The starting design is a 65-residue minibinder that lays two helices against a largely helical target, an ESAT-6-like protein from Actinomycetes.

Target sequence: MAFSVDVAALQGASGDVARNAADIESSVAALMGRLNGLHGSWTGAAATEFEAVFAEWQSIQTRVREQLVILGQLMSRASTTYQSTEDSVRGLFAR

Starting design: SMTSAFKAQAATGNKRILRQFIQMLRFLLRYFRRAAADGGSGDAEEMIEFLEELLEESEEQLAAQ

The two are predicted to dock like this:
């Protein structure tokens, strides 16, 4: 596989990871805003139980998505370094 | 390829996140549908409409993975 073909696609995949993270965070914010806006209508044992499960899920999912965003950023930096090295090597062969 | 491996790993993680979120949305829908059926307020009906729209969006995102 030619390495130069993968660089742009890797950067695109990294952008997709960031967009997916933003989408779920927006959905979570919208949901929590609506639930909080219910005040006295969303209380009691069901609300307490759901909010505990949701907080635990949110913590785990936030960590997983942050790790994917960071990984994508690291791979994007690595692909930039990799592309530079390939271009330098290619230039030597072109002589 | 590095891109293919990363893309597959990211898709797997995002699918898991979305599936669990969808399950929680369906739980909330069942709760508010019951509340509306028990003579609930307009709040329950508005929550149902909001949750149905959010669920559709989330399922669409899942299908796109």
């Amino acid at each position: 596989m030619a390495f130069s073909v993968d660089v742009a696609a890797l950067q695109g995949a990294s952008g997709d990871v960031a967009r997916n993270a933003a989408d779920i965070e927006s959905s979570v914010a919208a949901l929590m805003g609506r639930l909080n806006g219910l005040h006295g209508s969303w209380t009691g044992a069901a609300a307490t139980e759901f909010e505990a499960v949701f907080a635990e899920w949110q913590s785990i999912q936030t960590r997983v998505r942050e790790q994917l965003v960071i990984l994508g950023q690291l791979m994007s930096r690595a692909s930039t370094t990799y592309q530079s090295t390939e271009d330098s090597v290619r230039g030597l062969f072109a002589r | 390829s590095m891109t293919s491996a990363f893309k597959a790993q990211a898709a797997t993680g995002n699918k898991r996140i979305l599936r669990q979120f969808i399950q929680m949305l369906r739980f909330l829908l069942r709760y508010f549908r019951r509340a509306a059926a028990d003579g609930g307020s307009g709040d329950a009906e508005e929550m149902i409409e909001f949750l149905e729209e959010l669920l559709e969006e989330s399922e669409e995102q899942l299908a796109a993975q």

All structures and binding changes here are computed, and none has been checked by measurement.

The binder's first helix supplies most of the interface. Near its start, F6 sits among the target's L10, A13, V17, L71 and M75. In the middle, I17, Q20, F21 and M24 surround target W57, and farther along L28, Y31 and F32 meet target W42. The second helix covers the target from S27 to S41.

Trial 1 makes two binder substitutions, F6W and Y31R, and predicted engagement of the target wanes sharply. The larger tryptophan keeps target L71 and M75 and reaches A78, but loses L10, A13, S14, V17 and G72. Arginine trades tyrosine's packing against target W42 and A46 for a salt bridge to E49. Either loss of packing could be responsible.

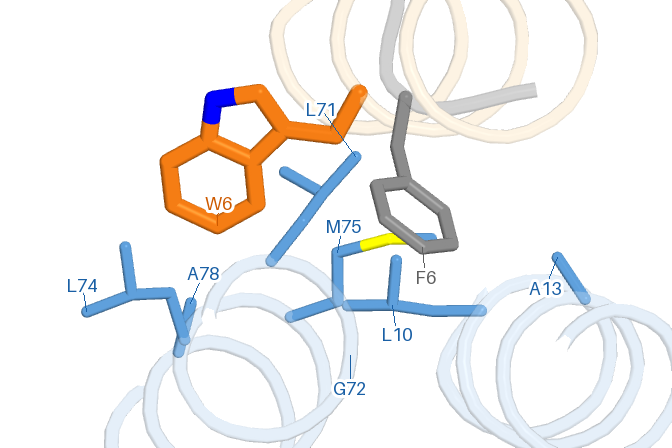
F6W near target L10, A13, L71 and M75, with the old side chain gray, the new one orange and target residues blue. Only one of the repeated predictions is pictured each time, with dashes for its possible hydrogen bonds; only those that persist from model to model count as bonds in the text.

Trial 2 pairs T3W with F6V, and computed affinity is far lower than for the running best, still the starting design. Position 3 exchanges target A9 for V5, L10, M75 and A78, while the short valine retains only L71 and M75. The added bulk nearby apparently cannot stand in for the phenylalanine.

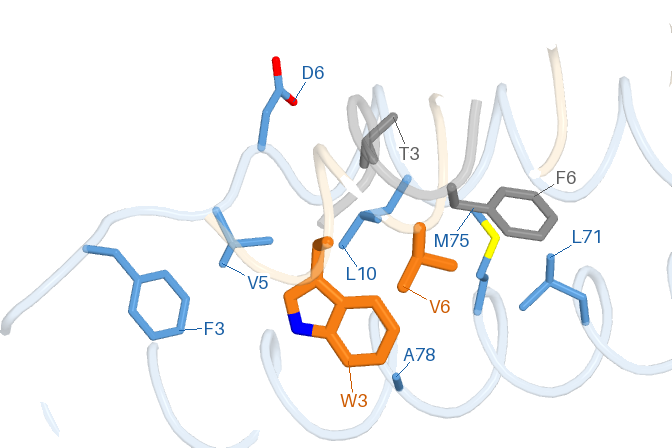
F6V and T3W beside target V5, L10, L71, M75 and A78.

In trial 3, F6Y and A10L are predicted to leave the binder less able to bind. Tyrosine holds only target L10 and L71. The new leucine leaves target L68 for A13, V17 and L71, all former partners of binder F6, so the two side chains may compete for space.

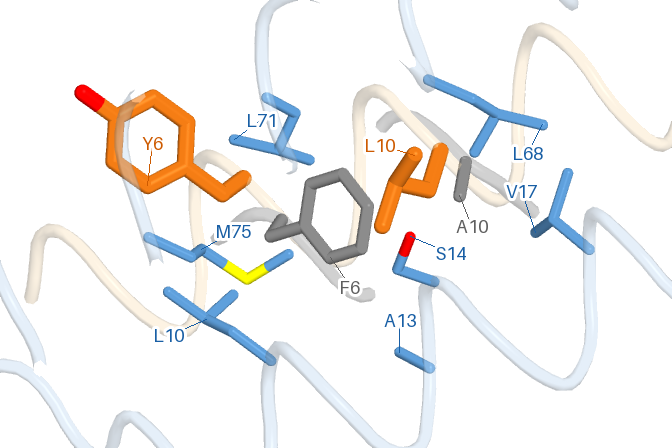
F6Y and A10L among target L10, A13, V17, L68 and L71.

Trial 4 brings A11R and Q61R, a probable improvement in modelled binding. Position 11 has no lasting target contact before or after. On the second helix, glutamine 61 only grazes target D23, whereas arginine lies against it and hydrogen-bonds to target S27. A long, positive side chain suits this acidic, polar patch, though neither substitution is tested alone. Both carry forward into the running best.

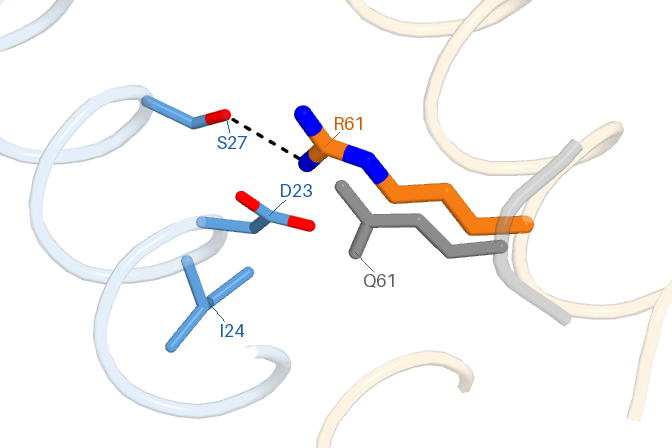
Q61R beside target D23, I24 and S27.

Trial 5 makes F27M, and predicted engagement intensifies. On the first helix, phenylalanine touches target E49 and F50, while methionine touches only F50. A flexible chain may settle more comfortably against that ring, but the contacts alone do not explain the gain. F27M joins the running best.

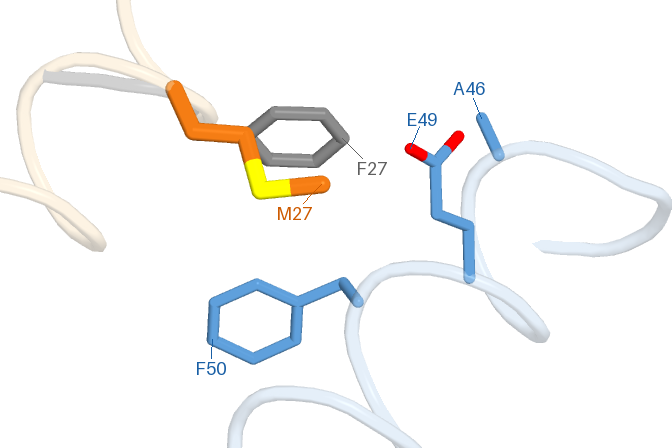
F27M next to target A46, E49 and F50.

Trial 6 combines G13V and F50Y, and computed affinity is lower than for the running best. Valine rests against target V64, which glycine scarcely reaches. On the second helix, tyrosine keeps target L31 and R34 but loses A30, and binder M2 and T3 also shed contacts. The cost cannot be assigned to either substitution.

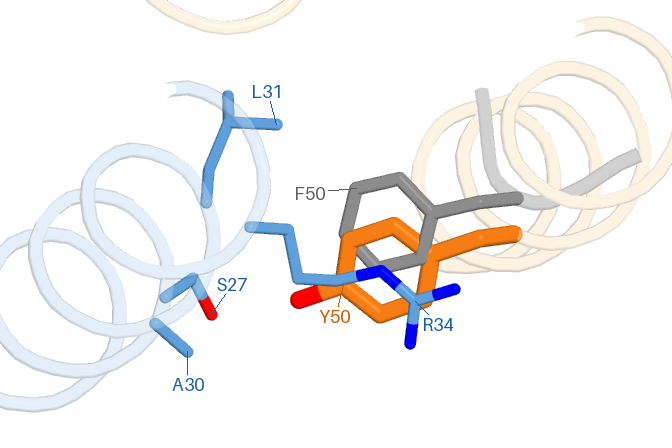
Binder F50Y beside target A30, L31 and R34.

In trial 7, Y31F and F50Y are expected to leave the binder much less able to bind. Position 31 keeps target W42 but swaps A46 for E49 and F50, and the new tyrosine again misses target A30. The whole binder shifts, and its M2 and T3 lose their contacts.

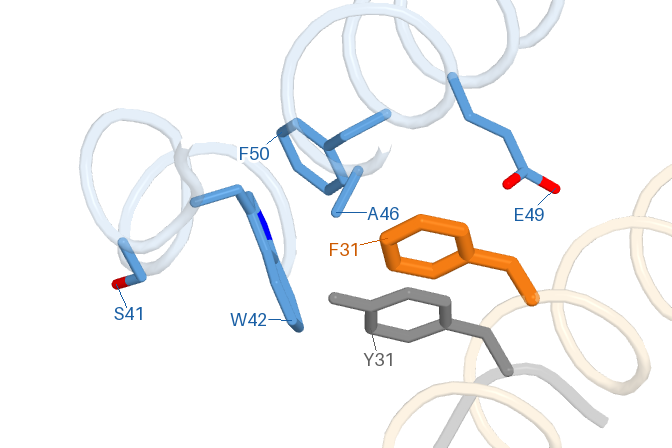
Y31F among target W42, A46, E49 and F50.

Trial 8 introduces Y31M and Q65H, probably a severe impairment of predicted binding. Beforehand, Y31 lies against target W42 and A46, and the binder's terminal Q65 just brushes target N20. The variant cannot be placed reliably, so its contacts are unknown. Losing the aromatic ring is a plausible cause.

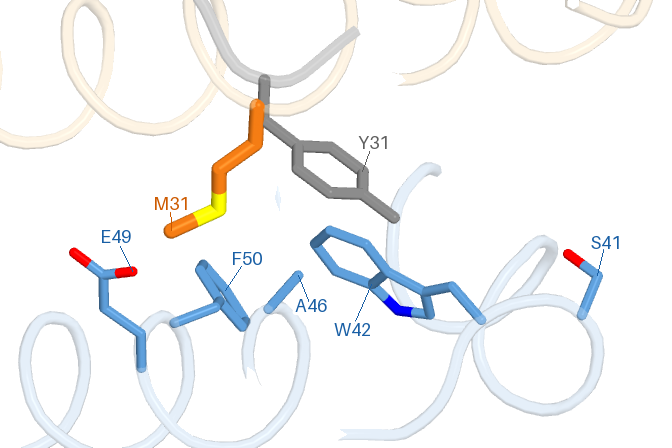
Y31M with target S41, W42, A46, E49 and F50.

Trial 9 makes F21L and M24T, and predicted engagement falls steeply. In the running best, F21 spans target I24, S27, V28, L31 and W57, while M24 meets target F50, V53, F54 and W57. No dependable bound arrangement emerges for the variant. Shrinking both side chains, and making one polar, probably leaves this hydrophobic centre underfilled.

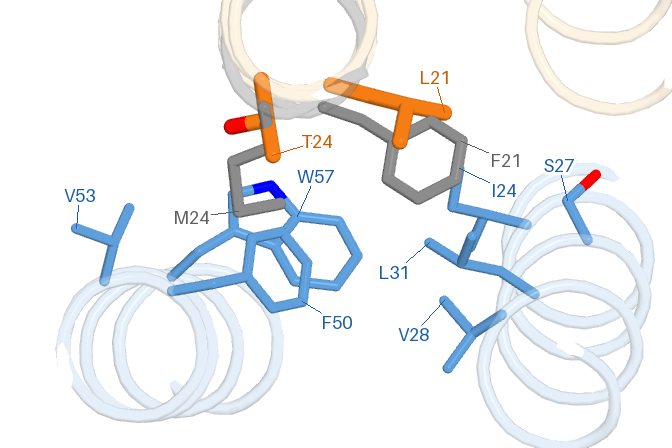
F21L and M24T laid onto the earlier design's pose, near target I24, L31, F50 and W57.

Trial 10 tests Q20E, and computed affinity is far lower than for the running best. Glutamine lies against target W57, but glutamate only skims V64 and Q67 as the binder moves, and binder F6 loses target L68 and L71. The two side chains are nearly the same size, which suggests that negative charge is unwelcome beside the tryptophan.

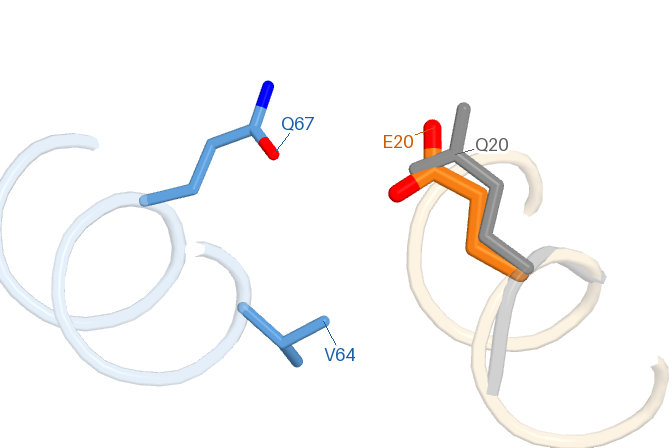
Q20E near target V64 and Q67, with the old binder laid onto the new pose.

In trial 11, N14Y is predicted to leave the binder less able to bind. Asparagine touches target N20 and hydrogen-bonds to R65. Tyrosine keeps N20, bonds to its backbone and reaches target I24, but gives up R65. The original polar link may be worth more than the extra packing.

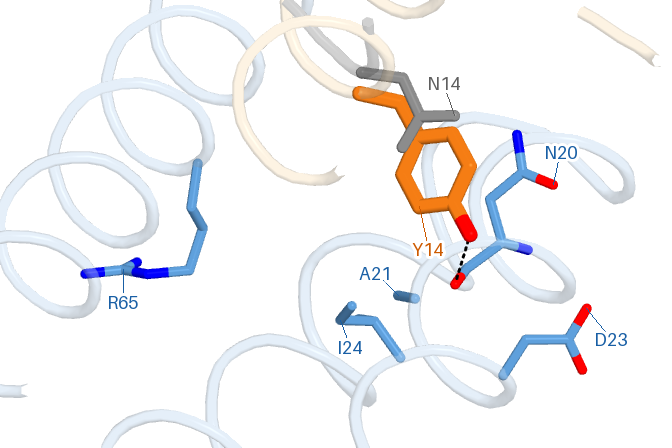
N14Y among target N20, I24 and R65.

Trial 12 brings F21Y, a probable impairment of modelled binding. The ring keeps target V28 and W57 but loses I24, S27 and L31, and binder L54 and R61 also lose their links to S27. The added hydroxyl seems hard to accommodate in this mostly nonpolar site.

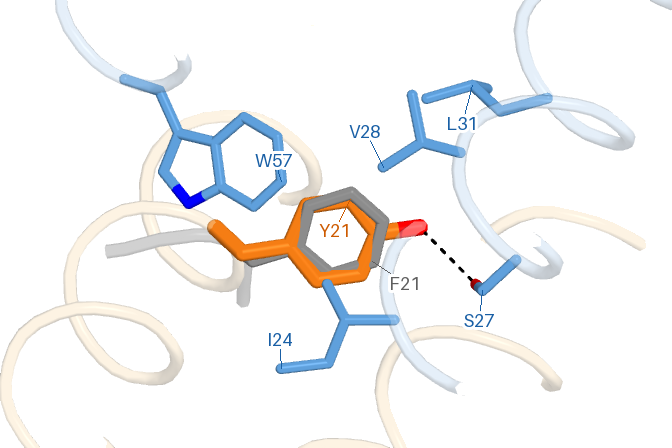
F21Y among target I24, S27, V28, L31 and W57.

Trial 13 makes Y31F alone, and predicted engagement wanes sharply. The ring leaves target W42 and A46 for E49, F50 and V53, and the binder shifts. Removing the hydroxyl is therefore enough for a large predicted loss, and could account for trial 7. It may help hold the ring in place, although no hydrogen bond to the target appears to explain how.

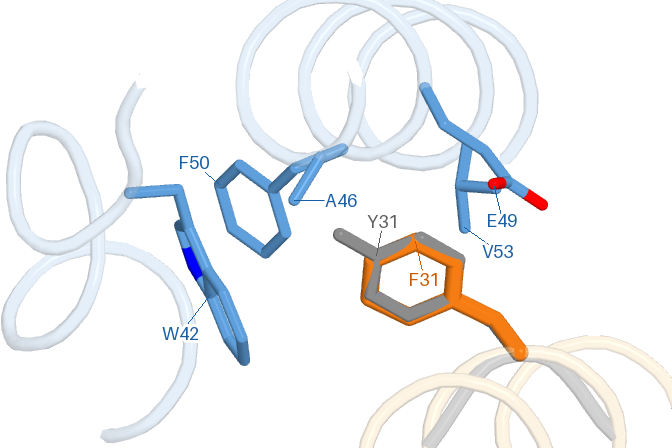
Y31F near target W42, A46, E49, F50 and V53, with the old binder laid onto the new pose.

Trial 14 tests Q9I, and computed affinity is lower than for the running best. This first-helix position trades target L68 for L71, and binder F21 loses target I24. Branched isoleucine may fit less easily than flexible glutamine, even beside hydrophobic partners.

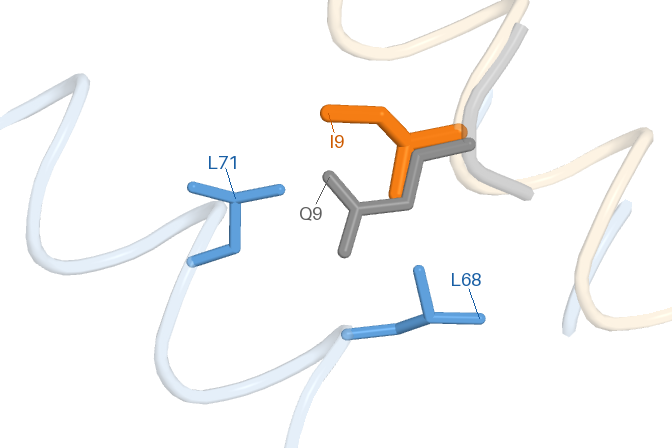
Q9I beside target L68 and L71.

In trial 15, A35V and F50Y are expected to leave the binder far less able to bind. Position 35 makes no consistent target contact in either form, and tyrosine once more loses target A30. Binder F21 and M47 lose target L31 and L35, respectively. Valine could disturb the binder's own helix, but its effect cannot be separated from the tyrosine's.

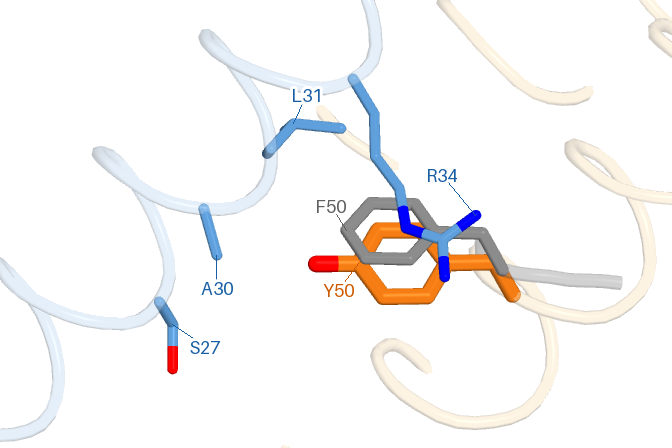
Binder F50Y with target S27, A30, L31 and R34.

Trial 16 combines F21L and Y31F, probably a major impairment of predicted binding. Leucine retains only target W57, and position 31 keeps W42 while exchanging A46 for E49 and F50. The binder shifts, as in every variant containing Y31F, so the leucine's own contribution is unclear.

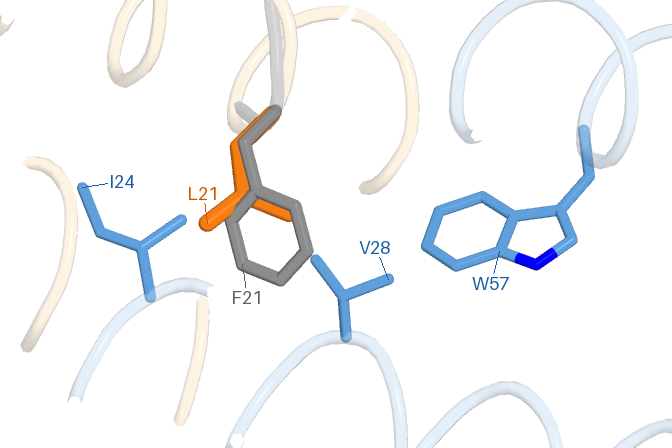
F21L near target I24, V28 and W57, with the old binder laid onto the new pose.

The best design overall comes from trial 5 and carries A11R, F27M and Q61R. It is predicted to bind better than the starting design, and its interface is modelled with confidence.

Final design: SMTSAFKAQARTGNKRILRQFIQMLRMLLRYFRRAAADGGSGDAEEMIEFLEELLEESEERLAAQ

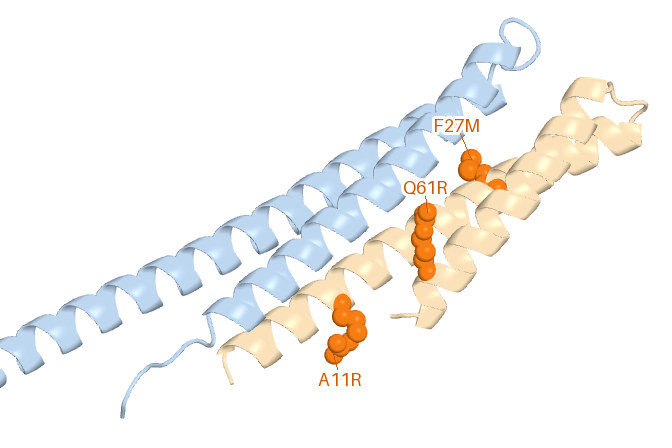
The final complex, with the target pale blue, the binder pale orange and the side chains changed by A11R, F27M and Q61R as orange spheres.

Against this target, the predictions favor a long hydrophobic face on the binder's first helix. Phenylalanine at position 6 fits among target L10, A13, L71 and M75. Binder I17, F21 and M24 gather around target W57, and binder L28, Y31 and F32 around target W42. Single substitutions give the firmest preferences: phenylalanine over tyrosine at 21, tyrosine over phenylalanine at 31, methionine over phenylalanine at 27, and the neutral amides Q9, N14 and Q20 over the replacements tried. On the second helix, the favored design keeps hydrophobic M47 and F50 against target R34 and its neighbors, and places arginine at 61 beside target D23 and S27, a gain seen only together with A11R.

The predictions argue most clearly against a negative charge at binder position 20 and against losing the tyrosine at 31. Variants that replace binder F6, shrink F21 or M24, or put tyrosine at 50 also fare worse, though those substitutions always come paired with another. A more hydrophobic side chain is no guarantee of better predicted binding here, and a single hydroxyl can decide how the whole binder sits.